# A nanobody against an HTH hxlR-type domain-containing protein

## The starting design and how it sat

The starting design was a nanobody (VHH) modelled against an HTH hxlR-type domain-containing protein from Bacillales. It lay across the target's strands and the neighboring loops and helices, using its framework as well as all three CDRs. Every structure and binding outcome described here was computed rather than measured.

Target sequence: MSDFKSDQYGPCTLTVKHACPIELTMHIMGGKWKGIILSLLSKSPMYYNAMRREIPGITQRILTLQLRSMEKDGLIEREETNDNPKRVLYYLTDLGENFVPILKSLEQWGNAYISKQEEGSNLWKVIEDEKKR

Starting nanobody: QWQLVESGGGLVQAGGSLRLSCTASGFPVNTAKMGWYRQTAGNEREWVALILVGGNTAYADSVKGRFTISRDNAKNTVYLQMNSLKPEDTAVYYCTASRAGRGARVEKYWGQGTPVTVSS

Predicted starting complex, target first:
Amino acid sequence: MSDFKSDQYGPCTLTVKHACPIELTMHIMGGKWKGIILSLLSKSPMYYNAMRREIPGITQRILTLQLRSMEKDGLIEREETNDNPKRVLYYLTDLGENFVPILKSLEQWGNAYISKQEEGSNLWKVIEDEKKR
Amino acid sequence: QWQLVESGGGLVQAGGSLRLSCTASGFPVNTAKMGWYRQTAGNEREWVALILVGGNTAYADSVKGRFTISRDNAKNTVYLQMNSLKPEDTAVYYCTASRAGRGARVEKYWGQGTPVTVSS
């Protein structure tokens, strides 16, 4: 997205002339890892290796690709230190910080969804136990 | 137009303290990422500290625990409080500001620098 053009976007209704801003948002922030990375950086700037240790299951290859994508989209910045060996500190841009309230709303929705699944799972266990009688 | 003016540098004995100031014009300091770099003769500029729009801070390991970055929005000024100074802290200190530019590019602005000398 090297040349963003705002006149390509319009309301999220079905039209052949406009892209939906929600589609853009999902493209930028979609996937398993970007929400997790942004959430960590919202608490504090972090070095690369600290993020790798803090995110269970992420590989170095995946983390590097995610950070590169987020940097290209303007959500994060990096700072090289003068350590030996040099380290790279990542932190949110002002654009990335503006997304944090939206991310918190997504988390709340996710928690509610998880709670509903747990209620269904508990009901299923009760039904299963009654069938064994 | 964004401008940054540093002040507060000078000569100080090892173990002493200084407070650097960076007064901004053209923008509120709480709307940009603000930071400090330092440079000794013949070397690249070295990152020292930053403060983000949201207020989170970070420090280079060499200064962590001794230096504190802060801002005063009413005075539109960013400070670097430097305690327990060492001769190796001798450098020209630069204030910086940055913002997201076009196409997710970061635009970075620099002050003129303020020299700090720490004698043993």
């Amino acid at each position: 997205m090297s040349d963003f053009k705002s006149d390509q976007y319009g309301p999220c209704t079905l039209t052949v002339k406009h892209a939906c801003p929600i589609e853009l948002t999902m493209h930028i922030m979609g996937g398993k890892w970007k929400g997790i990375i942004l959430s960590l950086l919202s608490k504090s700037p972090m070095y690369y290796n600290a993020m790798r240790r803090e995110i269970p299951g992420i590989t170095q290859r995946i983390l590097t690709l995610q950070l590169r994508s987020m940097e290209k989209d303007g959500l994060i910045e990096r700072e090289e230190t003068n350590d030996n060996p040099k380290r790279v500190l990542y932190y949110l841009t002002d654009l990335g910080e503006n997304f944090v309230p939206i991310l918190k709303s997504l988390e709340q929705w996710g928690n509610a969804y998880i709670s509903k699944q747990e209620e269904g799972s508990n009901l299923w266990k009760v039904i299963e136990d009654e069938k064994k009688r | 137009q964004w401008q940054l003016v540093e002040s507060g540098g000078g000569l100080v004995q090892a173990g002493g303290s200084l407070r650097l100031s960076c007064t901004a014009s053209g923008f509120p300091v709480n709307t940009a990422k603000m930071g400090w770099y330092r440079q000794t003769a013949g070397n690249e500029r070295e990152w020292v500290a930053l403060i983000l729009v949201g207020g989170n801070t970070a420090y280079a390991d060499s200064v962590k625990g001794r230096f504190t970055i802060s801002r005063d929005n009413a005075k539109n000024t960013v400070y670097l409080q430097m305690n327990s100074l060492k001769p190796e802290d001798t450098a020209v200190y630069y204030c910086t500001a940055s913002r997201a530019g076009r196409g997710a590019r970061v635009e970075k602005y620099w002050g003129q620098g303020t020299p700090v000398t720490v004698s043993s």

Residues are numbered sequentially along each chain, not by an antibody scheme.

On the strands, target E79 formed salt bridges with binder K33 and K108 and a hydrogen bond with binder Y37. Target Y91 lay against binder K33, L50 and L52, while binder W47 covered target E79, T81 and L89. CDR2 reached the target's S42 to P45 stretch and E97, and CDR3 met its D73 and E77. Framework D61 paired with target R87, close to the like charge of target D83.

This design was the first baseline. Each mutant was made from the current baseline and replaced it only by scoring higher.

## CDR3 against target E77 and D73

V106K was predicted to impair binding. Binder V106 had rested against target E77, a strand residue, and the lysine mutant could not be placed reliably on the target. A lysine beside a glutamate might suggest a salt bridge, but the compact valine may have offered a fit that a long, flexible chain could not.

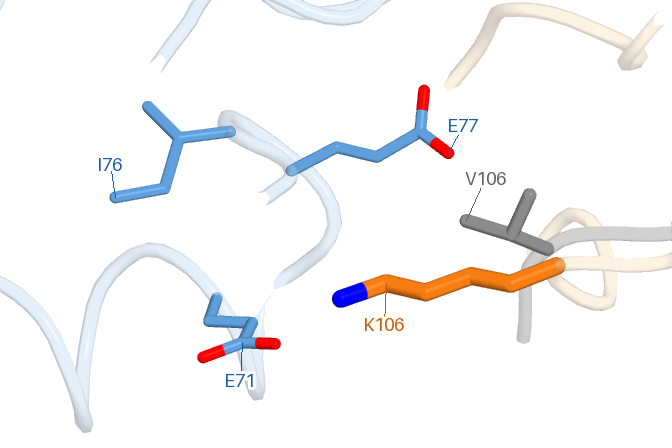
V106K laid onto the baseline pose near target E71, I76 and E77, with the old side chain gray, the new one orange and target residues blue. These views use one predicted model apiece and draw its polar contacts as dashes; only those that persist from model to model count as bonds in the text.

A104L scored below the baseline. Binder A104 had touched D73 on a target helix, and no dependable pose emerged with leucine. Leucine adds three carbons and a branch, possibly too much nonpolar bulk beside an acidic surface residue.

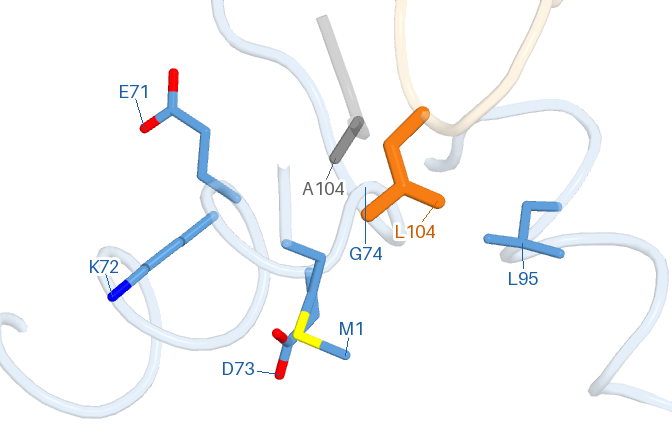
A104L with target K72, D73, G74 and L95.

With V106R, predicted affinity fell. The model gave no trustworthy arrangement to replace the one in which valine met target E77. Arginine can form paired hydrogen bonds with a carboxylate, yet it fared as lysine had, suggesting that opposite charge alone was not enough here.

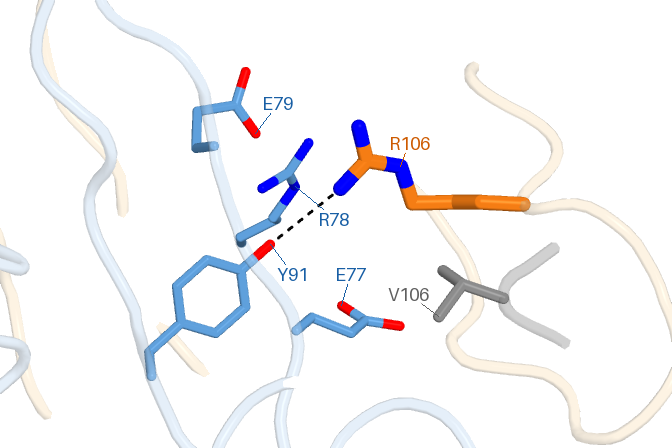
V106R with target E77, R78, E79 and Y91.

A104V was predicted to destabilize the complex. Valine was a smaller step from alanine than leucine, but it too left the binding mode uncertain. The two results suggested that the spot against target D73 suited little more than a methyl group. The starting design remained the baseline.

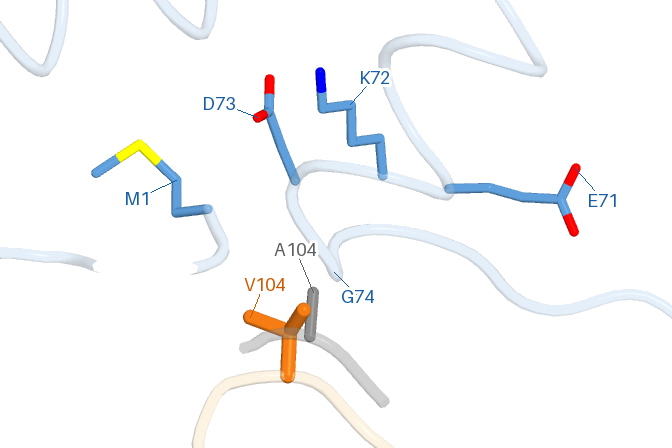
A104V with target E71, K72, D73 and G74.

## CDR2 against target E97, S42 and K43

Predicted affinity was lower for V53I+G54S. Binder V53 had only grazed target D94 and E97, and the backbone of binder G54 had hydrogen-bonded to E97. Both mutations added bulk beside this target helix, but with no reliable pose, this mutant alone could not separate their effects.

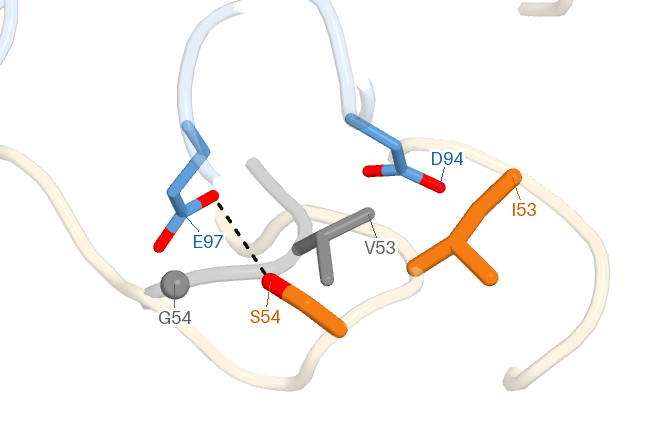
V53I+G54S with target D94 and E97.

N56D+Y59D scored below the baseline. Binder N56 had hydrogen-bonded to the backbone of target S42 and K43, while binder Y59 had brushed target Y47. The mutant's placement was unresolved. Aspartate lacks the amide with which asparagine donates hydrogen bonds, and the pair brought two negative charges toward an already acidic site. Either mutation could have been responsible.

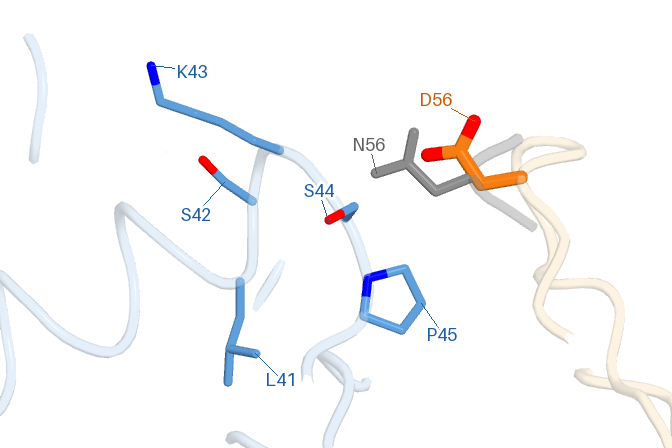
N56D with target S42, K43, S44 and P45.

G54S alone was predicted to improve binding and was carried forward. Binder S54 kept the backbone hydrogen bond to target E97, so the contacts did not explain the gain, although serine may have steadied the loop by restricting its backbone. The result also pointed to V53I as the liability in V53I+G54S, at least alongside serine.

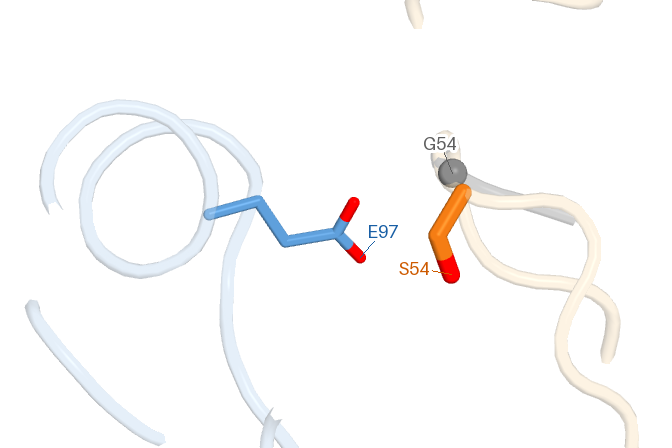
G54S with target E97.

## CDR3 and CDR2 near target D94, S42 and E77

R99F scored far below the new baseline. Binder R99, in CDR3, had made only marginal contact with target D94, and the phenylalanine mutant had no convincing pose. So light a contact did not account for so large a drop. Arginine may have mattered through its charge near an acidic patch or through the shape of the loop.

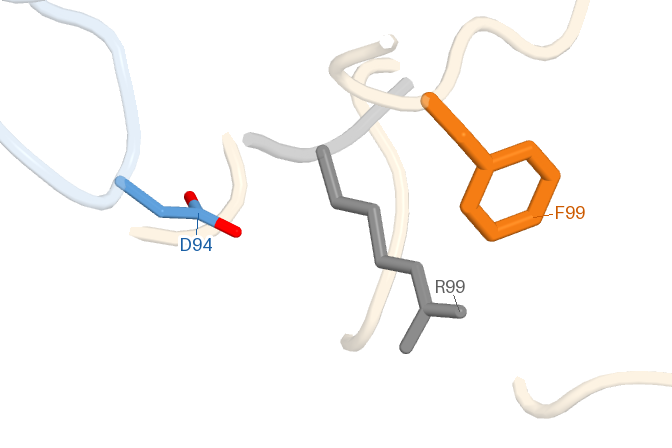
R99F with target D94.

Predicted affinity fell sharply with N56Y. In this baseline, binder N56 had hydrogen-bonded to the backbone of target S42, and with tyrosine the nanobody could not be positioned with confidence. A large ring probably could not reproduce the short amide's bond to the main chain.

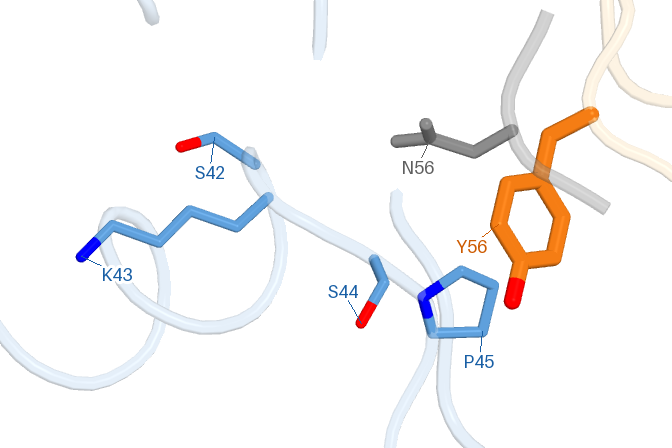
N56Y with target S42, K43, S44 and P45.

V106Y was predicted to destabilize the complex greatly. Valine's packing on target E77 again gave way to an uncertain model. Lysine, arginine and tyrosine differ in chemistry but are all longer than valine and lack its beta branch, so size and shape seemed the likeliest common cause.

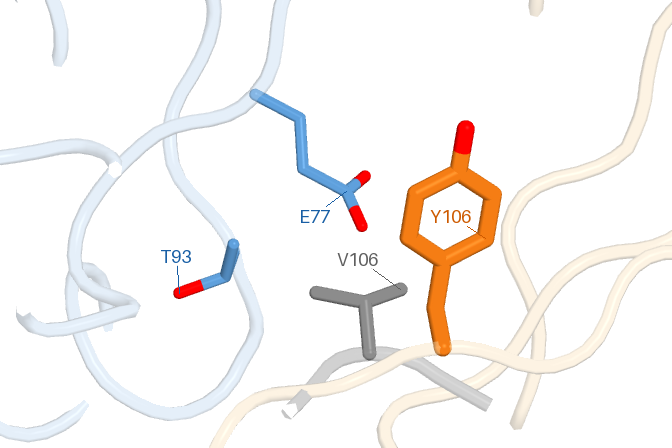
V106Y with target E77 and T93.

## CDR2 around target P45 and Y91

With L52T, predicted affinity rose, and the mutation joined G54S in the baseline. Binder L52 had packed against target P45 and Y91, whereas threonine only skimmed these and E97. Elsewhere, binder V53 gained packing on target D94 and binder A100 on target L95, while binder S54 lost its backbone hydrogen bond to target E97. The shorter side chain may have let both loops settle against the helix, trading local contact for a better overall fit.

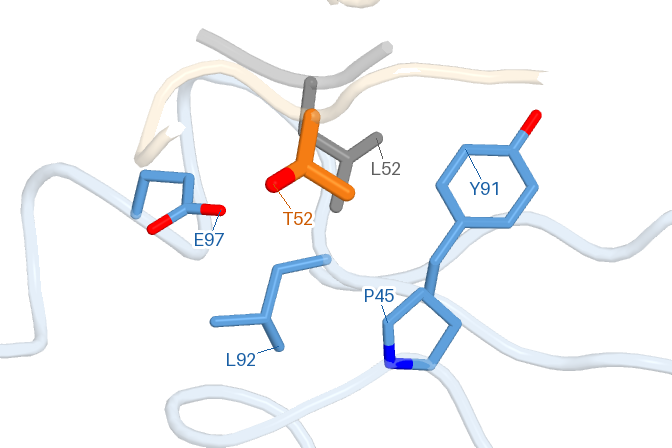
L52T with target P45, Y91, L92 and E97.

T52Q was predicted to impair binding severely. Threonine had sat lightly beside target P45, Y91 and E97, and glutamine yielded no reliable complex. It kept the position polar but lengthened it, perhaps undoing the close approach that threonine allowed.

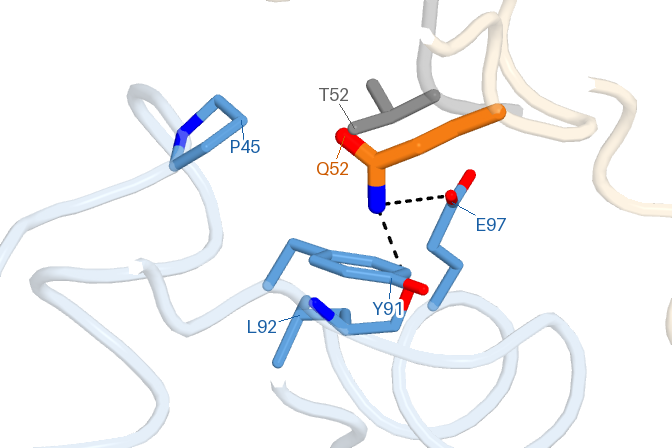
T52Q with target P45, Y91, L92 and E97.

A58I+S98R scored far below the baseline. Binder A58 had rested on target P45, and binder S98, in CDR3, had just reached target E77. Both mutations put large side chains in place of small ones, making crowding plausible. The pose was uncertain, however, and neither could be singled out.

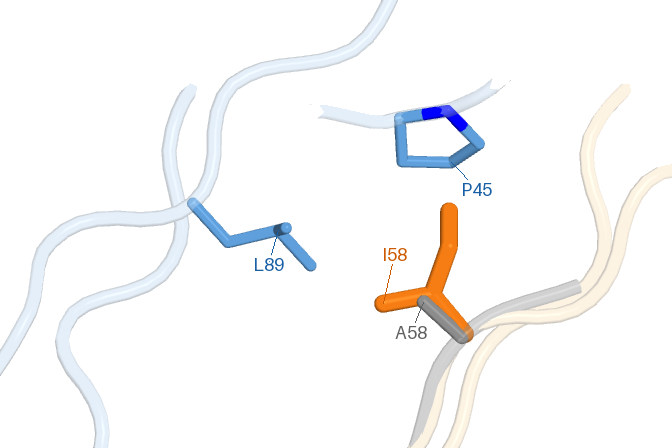
A58I laid onto the baseline pose, with target P45 and L89.

Predicted affinity was much lower with T52M. Methionine might in principle have restored leucine's packing on target P45 and Y91, but no credible pose supported that. Threonine had now outscored leucine, glutamine and methionine, which suggested that a short side chain mattered more here than hydrophobicity.

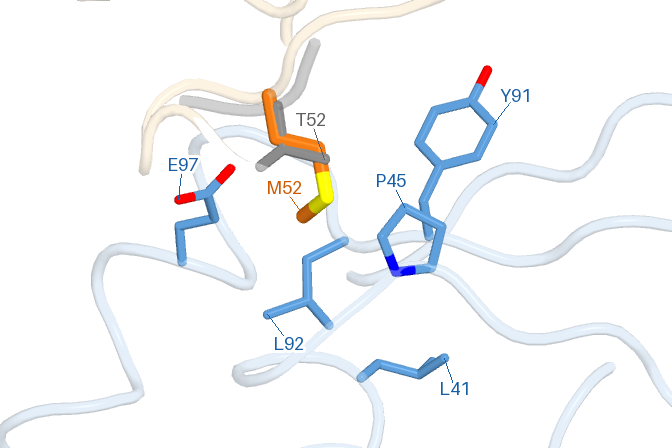
T52M with target L41, P45, Y91, L92 and E97.

A58F was predicted to destabilize the complex strongly. Alanine's methyl group had lain against target P45, and the mutant's contacts could not be established. Aromatic rings often stack well on proline, but there was probably no room for one. This time, enlarging binder position 58 was unfavorable without any second mutation.

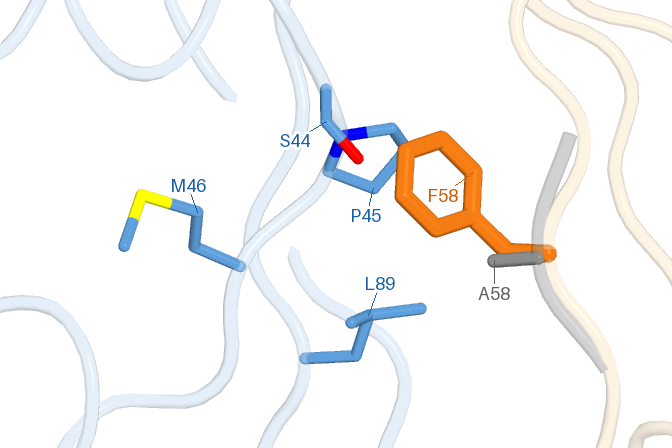
A58F laid onto the baseline pose, with target S44, P45, M46 and L89.

N56Y, now made on the baseline containing T52, scored below it. Binder N56 had hydrogen-bonded to the backbone of target S42 and K43 and leaned on S44. Tyrosine lay against target K43, S44 and P45 but made neither hydrogen bond. Broader packing apparently did not repay the lost polar contacts, and asparagine stayed.

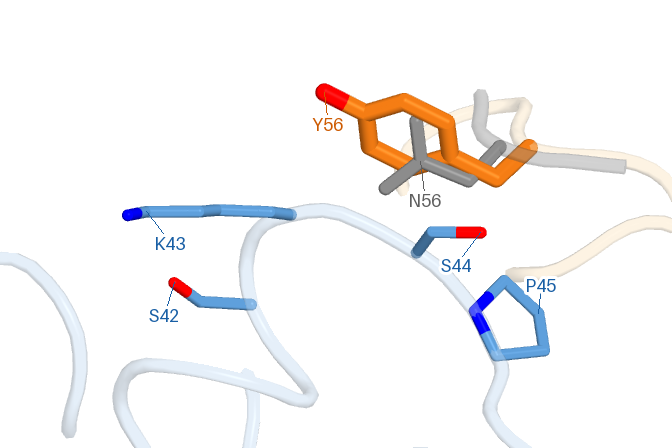
N56Y with target S42, K43, S44 and P45.

## CDR1 and CDR3 at the target strands and D94

With K33N+R99H, predicted affinity rose sharply, and both mutations were kept. Binder K33, in CDR1, had formed a salt bridge with target E79 and a hydrogen bond with target Y91. Asparagine gave these up, stayed packed against Y91, and hydrogen-bonded to target E77 and the backbone of target L92. Binder H99, like the arginine, scarcely reached target D94. Elsewhere, binder N56 lost its bond to the backbone of target S42.

The short amide may have suited the strands better than lysine, especially as target E79 still had binder K108 and Y37 as partners. The contacts changed more at position 33, but neither mutation was tested alone, so the gain belonged to the pair.

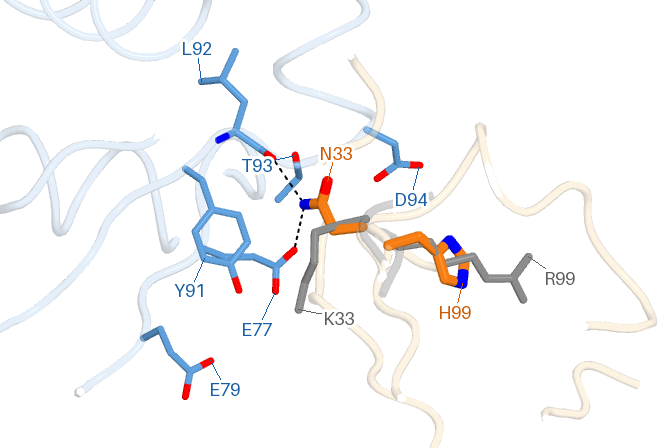
K33N+R99H with target E77, E79, Y91, L92 and D94.

## The whole interface

The best design carried K33N+L52T+G54S+R99H. It scored far above the starting design, and its interface was predicted with confidence.

Final nanobody: QWQLVESGGGLVQAGGSLRLSCTASGFPVNTANMGWYRQTAGNEREWVALITVSGNTAYADSVKGRFTISRDNAKNTVYLQMNSLKPEDTAVYYCTASHAGRGARVEKYWGQGTPVTVSS

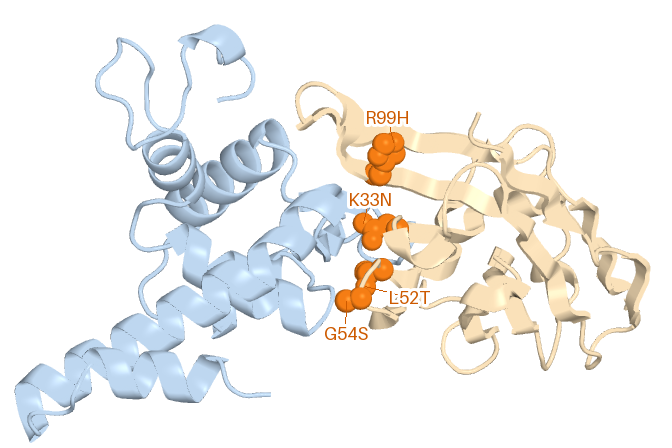
The whole final complex, with the target pale blue, the binder pale orange and the side chains that differ from the start shown as orange spheres.

On the target's strands, the predictions favored polar partners for the glutamates, with packing around them. Binder N33 and S98 hydrogen-bonded to target E77, and binder Y37 and K108 held target E79. Binder W47 and L50 supplied aromatic and aliphatic surface against target L89, Y91 and P45, while binder E46 and D61 met target loop residues N82 and R87. These framework residues and K108 were never varied, so their roles were inferred from the modelled contacts alone.

Toward the target's P45 loop and the helix bearing D94 and E97, the predictions favored compact binder residues. These were threonine at 52, valine at 53, alanine at 58, a serine at 54 that hydrogen-bonded to target E97 in the final model, and an asparagine at 56 that bonded to the target backbone. In CDR3 they favored alanine at 104 and valine at 106, with A100 meeting target D94 and L95. Histidine at binder 99 was favored in combination with N33.

The predictions disfavored longer side chains at binder 52, added bulk at 58, 104 and 106, and tyrosine at 56 or phenylalanine at 99. A positive charge at 106 was also disfavored, despite the glutamate beside it. Overall, they favored short side chains and well-placed hydrogen bonds, which appeared to let the binder's loops lie close to this target.